# Designing a minibinder against an Enterococcus YwqK family antitoxin

The binder covers a patch of the antitoxin where strands and loops meet a helix bearing phenylalanine and methionine side chains. All structures and binding effects here are computed, not measured, and may be mistaken.

Target sequence: MEDKQTDKILTKKYILEHGTNFEYLANGGKHGLEIVEFDENDNERVFTGLAYELYENGNLESYMFVRDGIKQGATVRFYSNGNIESISNMIDNVPEGKRIEYYENSAIKIEEERTGGFLMTFVKYDEDGNIIEEKKEPTDFDKMMVRKFG

Starting binder, 81 residues: MYYPGHPGRDIRVIFADFREEIKGMTREEKIEELKDLIANYEEVREMLAAGEASEVETEEYRYPEEILKNAVKIMTEDLLR

In silico complex, binder last:
Amino acid sequence: MEDKQTDKILTKKYILEHGTNFEYLANGGKHGLEIVEFDENDNERVFTGLAYELYENGNLESYMFVRDGIKQGATVRFYSNGNIESISNMIDNVPEGKRIEYYENSAIKIEEERTGGFLMTFVKYDEDGNIIEEKKEPTDFDKMMVRKFG
Amino acid sequence: MYYPGHPGRDIRVIFADFREEIKGMTREEKIEELKDLIANYEEVREMLAAGEASEVETEEYRYPEEILKNAVKIMTEDLLR
């Protein structure tokens, strides 16, 4: 099945036009757990919007959606050549649902499912698309971790 | 130890939530929970020591290991007050 998750990826042009470079943001707020921005007097306030990072060569390193300092929605990372490295989903700063990691040549490397930030299932592939490792279902230990800390 | 770049949830949030959760427990409940936490901590350490986990699982299980280690420390400190 063709992977359609990349259909929703924002372009570099859009990100640079509408986003905020993380060099102007920081981790702050209560216990350093919120993404913050600074006003003209260096007072911090929680950030809402699109944030991004750049490699030295000017290509995107990452972007993320942020609401009230908290990651909400897609978080996408890139290799320095511009190819996607990973796509993750965040709900209230917690990784939740499907995550896909790619090789530098854009072949799928790992497909995983997370609940409460914990890894439930995964399939790892080689660069030719052959499965080299997999975990088809969460273990009792994984379920305990979700129950206690998820 | 929390390690940067882990795709999971920020471990500091987990500890803050855990501290709030245990405020609602009786001392008897805390003692029973501490026993469970210790058992689970030993389980993950045994999985890592056995070398039977895949490379992906080995990297991932350091995250639960750190969580359980600190949960044990938090509960012990609470019970000893």

Every mutation is in the binder, and each mutant is built on and compared with the running best.

## Mutant 1

Problem: Categorise leucine 68 to tyrosine: affinity-enhancing, affinity-reducing, or affinity-neutral.

Solution: Affinity-reducing, by prediction. Leu68, in helix 3, packs against target Phe141, Met145 and Phe149. Tyrosine also reaches Met144, but binder Pro7, Phe18 and Ile67 lose contacts, suggesting that the larger ring disturbs the fit.

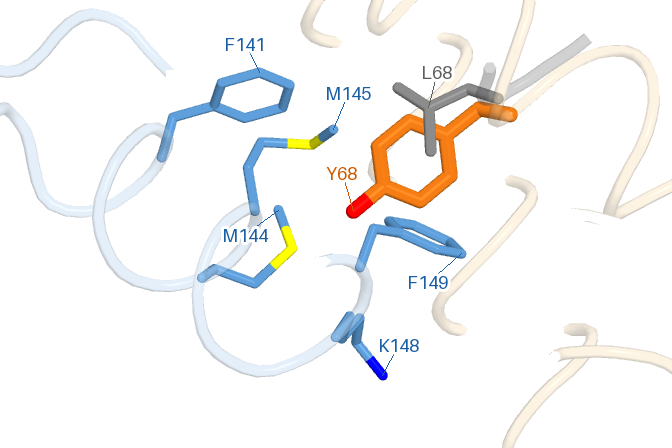
Leucine 68 to tyrosine near target Phe141, Met145 and Phe149, with the old side chain gray, the new orange and target residues blue. In every panel, a dashed line is a polar contact in that particular model; the text counts only contacts that most of the models share.

## Mutant 2

Problem: Do proline 7 to threonine and aspartate 10 to glutamate leave binding intact?

Solution: No, predicted binding suffers badly. These loop positions largely let go of target Arg114 and Leu33, respectively. The binder shifts, and its Glu60 trades a salt bridge with target Arg114 for one with Lys135.

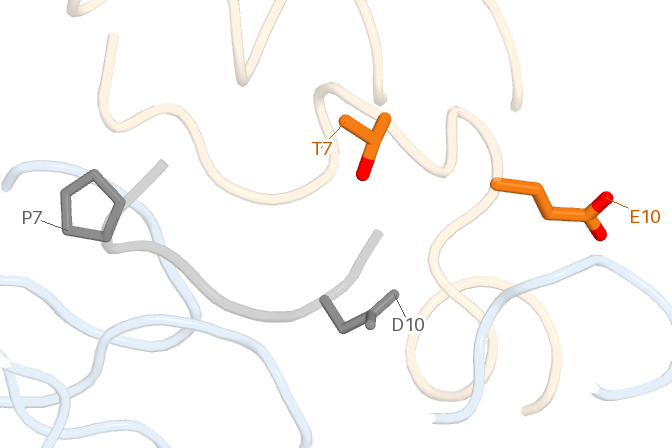
Proline 7 to threonine and aspartate 10 to glutamate, with the old binder overlaid on the new pose.

## Mutant 3

Problem: In what direction, if any, would arginine 9 to histidine and glutamate 60 to lysine move binding?

Solution: Sharply downward, as modelled. Arg9 lay against target Val94, and Glu60 paired with target Arg114. The mutant has no reliable placement. Lysine may repel Arg114, but either mutation could be responsible.

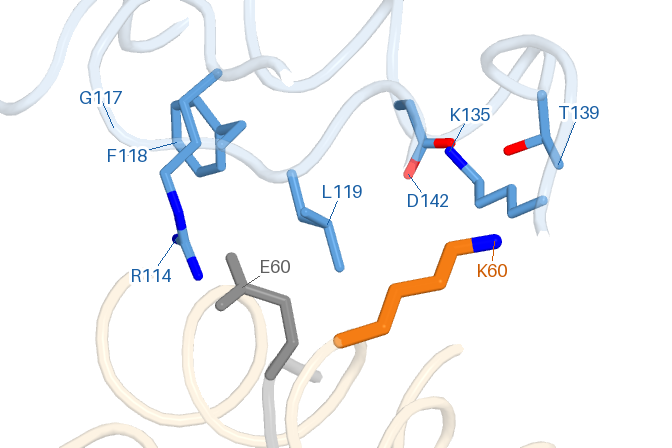
Glutamate 60 to lysine near target Arg114, Leu119 and Lys135.

## Mutant 4

Problem: Is valine 13 to glutamate affinity-enhancing, affinity-reducing, or affinity-neutral?

Solution: Affinity-enhancing, by prediction. Val13, in helix 1, only grazes target Leu33; glutamate packs against it, probably helped by its longer reach. Binder Ala16 also meets target His31, although binder Arg12 loses its hydrogen bond there. This becomes the running best.

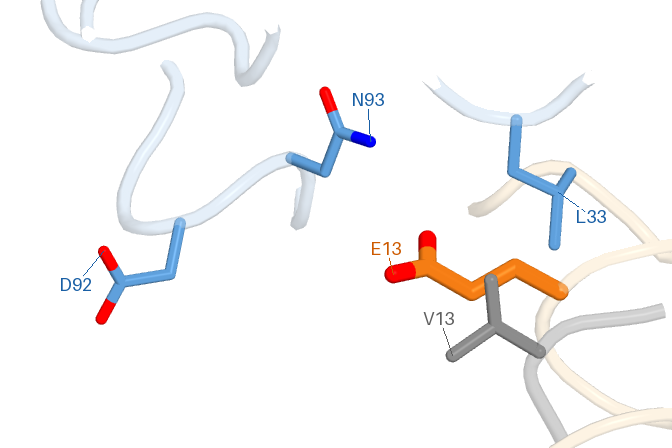
Valine 13 to glutamate near target Leu33, Asp92 and Asn93.

## Mutant 5

Problem: Does binding survive methionine 47 to lysine and valine 56 to isoleucine?

Solution: No, it is predicted to weaken greatly. Met47, in helix 2, rests on target Phe141, which lysine scarcely reaches. Ile56 adds target Ile110 but loses valine's backbone hydrogen bond to Glu133. The binder shifts, and the blame cannot be divided.

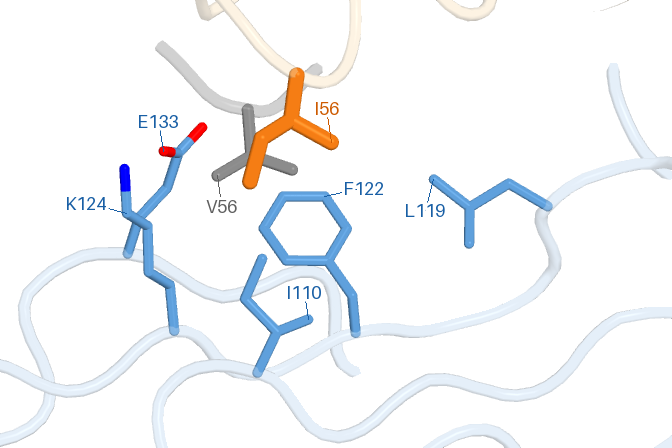
Valine 56 to isoleucine near target Ile110, Phe122 and Lys124.

## Mutant 6

Problem: Which way, if any, would proline 7 to glycine and glutamate 60 to valine move binding?

Solution: Steeply downward, in the prediction. Glycine gives up proline's packing on target Arg99 and Arg114. Valine keeps target Leu119 but cannot form a salt bridge. Losing both holds around Arg114 plausibly loosens this region.

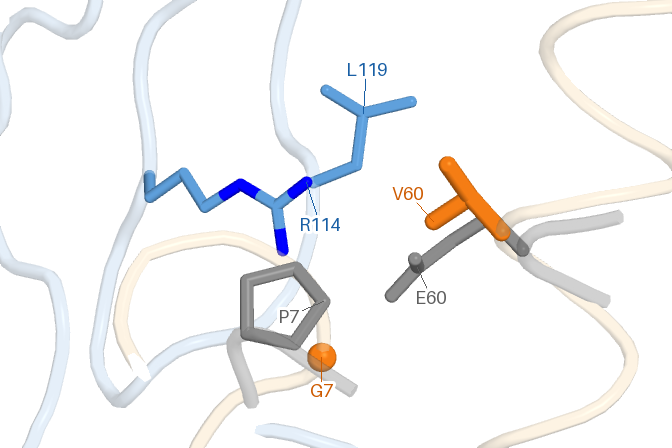
Proline 7 to glycine and glutamate 60 to valine near target Arg114 and Leu119, with the old binder overlaid.

## Mutant 7

Problem: Categorise asparagine 40 to leucine with glutamate 55 to tryptophan: enhancing, reducing, or neutral.

Solution: Strongly affinity-reducing, as computed. Asn40 touched target Met144, and Glu55 made a backbone hydrogen bond with target Glu133. No trustworthy pose emerges, so contacts cannot explain the loss.

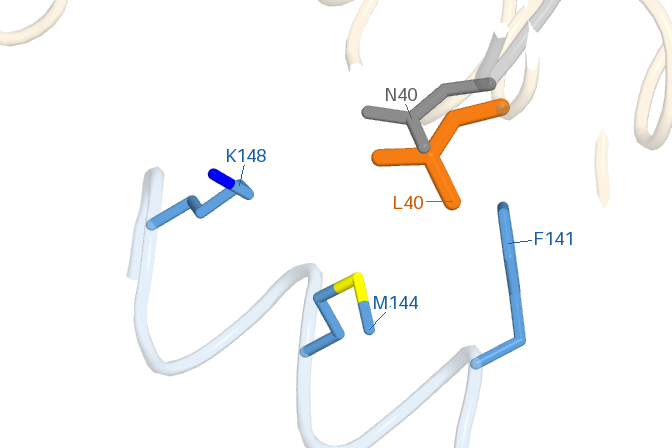
Asparagine 40 to leucine near target Phe141, Met144 and Lys148.

## Mutant 8

Problem: Do proline 7 to phenylalanine and glutamate 13 to asparagine leave binding intact?

Solution: No, they severely impair predicted binding. The binder shifts, with Phe7 leaving target Arg99 and Arg114, and Asn13 leaving target Leu33. The ring may be too bulky, or asparagine too short.

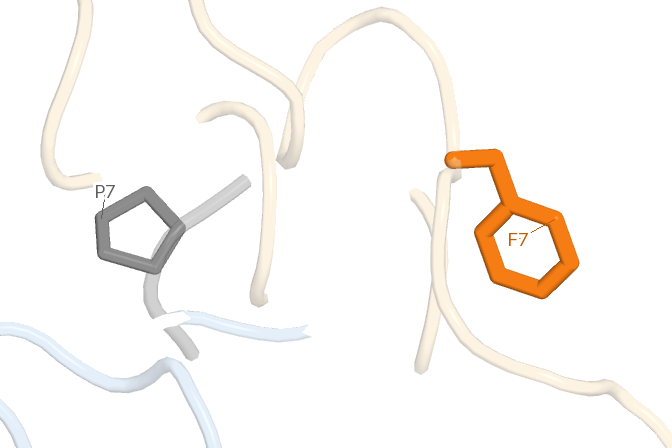
Proline 7 to phenylalanine, with the old binder overlaid on the new pose.

## Mutant 9

Problem: In what direction, if any, would alanine 16 to leucine and proline 64 to lysine move binding?

Solution: Sharply upward, as modelled. Leu16 keeps target His31 and adds Leu33. Lys64 retains proline's contacts with target Phe141 and Met145, adds Phe118 and forms a salt bridge with Asp142, despite nearby Lys135. Lysine's hydrocarbon stem and charged tip seem suited to this mixed surface, and removing proline may steady helix 3. The gain belongs to the pair, and this is the new running best.

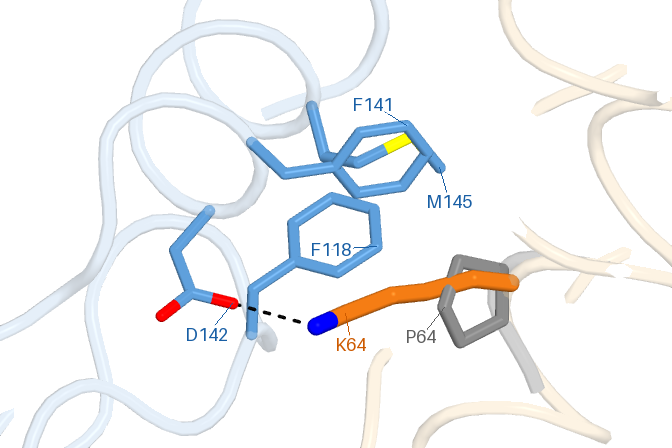
Proline 64 to lysine near target Phe118, Phe141, Asp142 and Met145.

## Mutant 10

Problem: Classify glutamate 21 to arginine with methionine 47 to leucine: enhancing, reducing, or neutral.

Solution: Predicted affinity-neutral. Glu21 only brushes target Lys148, whereas arginine hydrogen-bonds to its backbone, without evident benefit. Neither residue at 47 touches the target consistently. The running best stands.

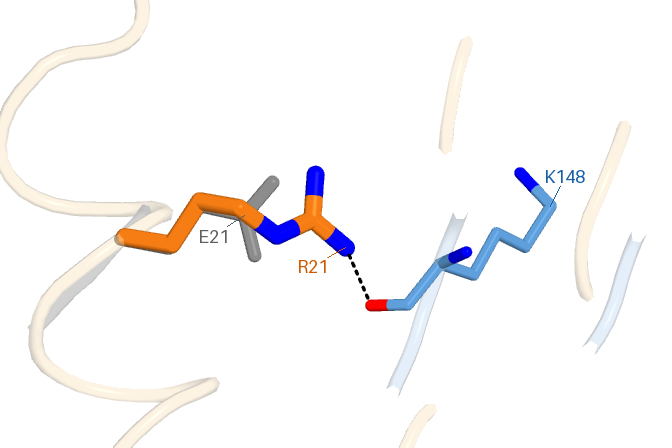
Glutamate 21 to arginine near target Lys148.

## Mutant 11

Problem: Does leucine 16 to methionine leave binding intact?

Solution: Yes, predicted binding is essentially untouched. Both hydrophobic side chains cover target His31 and Leu33, so their exact shape seems unimportant. Leucine stays.

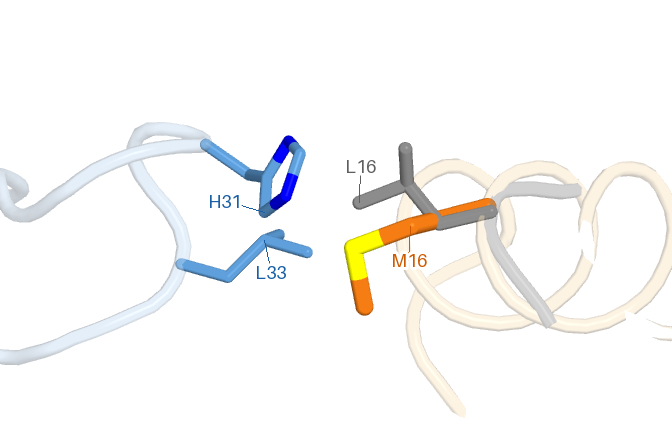
Leucine 16 to methionine near target His31 and Leu33.

## Mutant 12

Problem: Which way, if any, would glutamate 33 to tyrosine and glutamate 60 to aspartate move binding?

Solution: Neither way; modelled binding stays put. Tyr33 replaces a salt bridge to target Lys148 with packing. Asp60 keeps target Leu119 but loses the Arg114 bridge. Neither bridge appears indispensable here. Both glutamates stay.

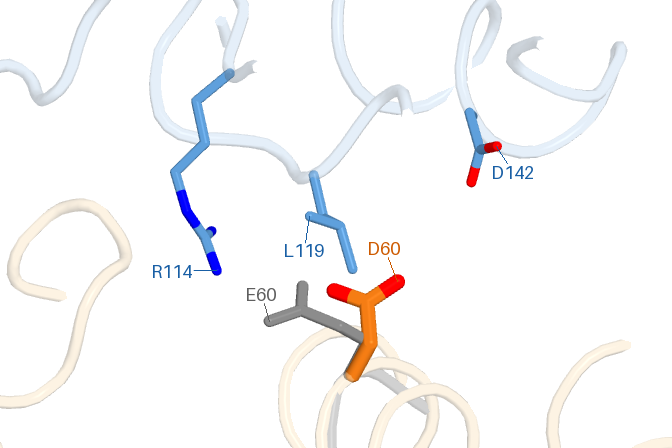
Glutamate 60 to aspartate near target Arg114, Leu119 and Asp142.

## Mutant 13

Problem: Categorise proline 7 to valine with arginine 12 to alanine: enhancing, reducing, or neutral.

Solution: Affinity-neutral, as computed. Valine, compact and nonpolar like proline, preserves the packing on target Arg99 and Arg114. Ala12 mostly relinquishes target Leu33, apparently at little cost. Neither mutation is kept.

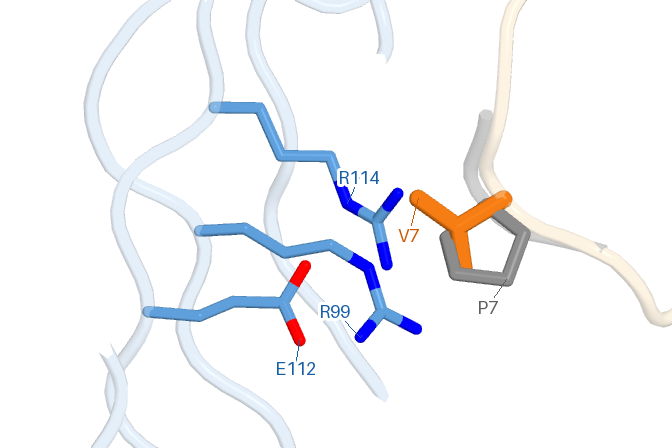
Proline 7 to valine near target Arg99, Glu112 and Arg114.

## Mutant 14

Problem: Does binding survive glutamate 43 to leucine?

Solution: Yes, about unchanged in the prediction. Both residues pack on target Phe141 from helix 2, suggesting that their carbons matter more than charge. Glutamate remains.

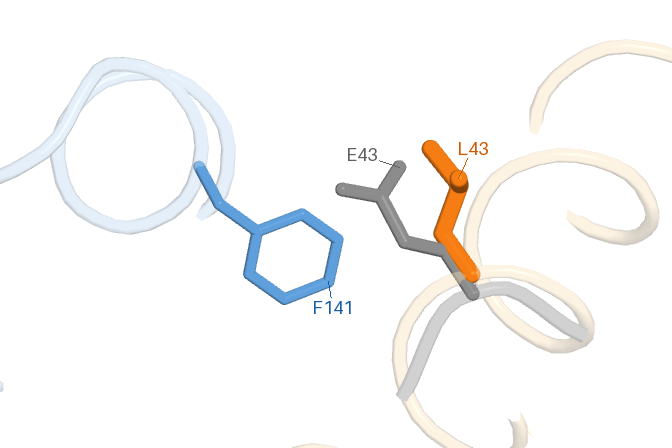
Glutamate 43 to leucine near target Phe141.

## Mutant 15

Problem: In what direction, if any, would arginine 9 to tyrosine move binding?

Solution: Downward, by prediction. Tyrosine keeps target Val94 and adds Asn93, but loses arginine's hydrogen bond to the backbone of target Phe149. That bond is probably worth more than the added packing.

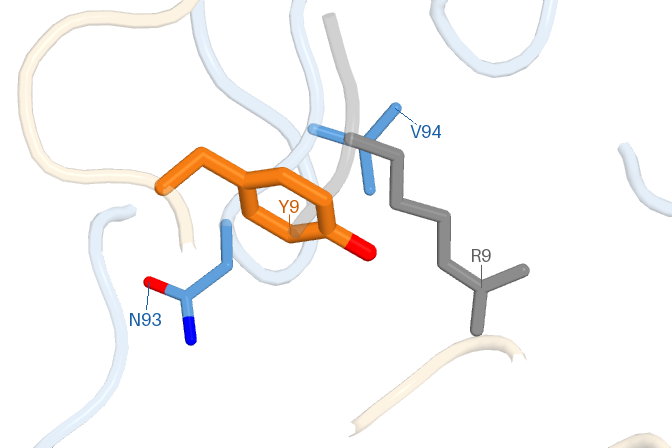
Arginine 9 to tyrosine near target Asn93 and Val94, with the old binder overlaid.

## Mutant 16

Problem: Classify asparagine 40 to tyrosine with serine 54 to lysine: enhancing, reducing, or neutral.

Solution: Predicted affinity-neutral. Tyr40 adds target Lys148 to Phe141 and Met144. Lys54 trades serine's hydrogen bond with target Glu133 for one to the Ile132 backbone. Binder Glu13 loses target Leu33, perhaps offsetting the gains. Neither mutation is kept.

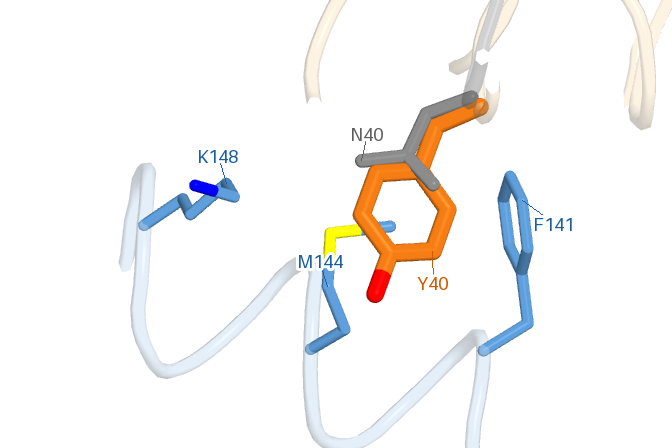
Asparagine 40 to tyrosine near target Phe141, Met144 and Lys148.

## What this target wants

The best design is mutant 9, carrying valine 13 to glutamate, alanine 16 to leucine and proline 64 to lysine. Its interface is confidently modelled, and its predicted binding is far better than the starting binder's.

Final binder: MYYPGHPGRDIREIFLDFREEIKGMTREEKIEELKDLIANYEEVREMLAAGEASEVETEEYRYKEEILKNAVKIMTEDLLR

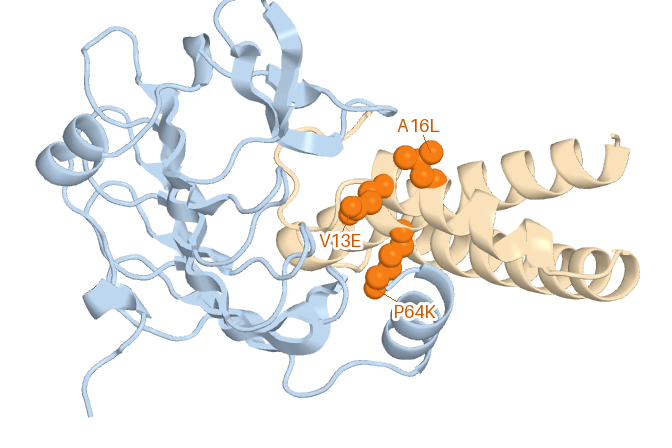
The final complex, with the target pale blue, the binder pale orange and the mutated side chains as orange spheres.

The predictions favor a hydrophobic core of binder Ile14, Phe18, Leu37, Val44, Ile67, Leu68 and Ala71 over target Phe141, Met145 and Phe149, with Tyr63 on target Phe118 and Val56 on target Phe122. Of these, only 56 and 68 are varied here.

Around that core, they favor binder Lys64 reaching target Asp142, together with leucine or methionine at 16 and glutamate at 13 near target Leu33. They also favor arginine at 9 for its hydrogen bond, proline or valine at 7, and an acidic residue at 60, although the evidence for 7 and 60 comes from paired mutations.

They argue against tyrosine at 9 or 68 and against changes that dislodge the binder's opening loop. Extra contacts alone do not reliably improve predicted binding.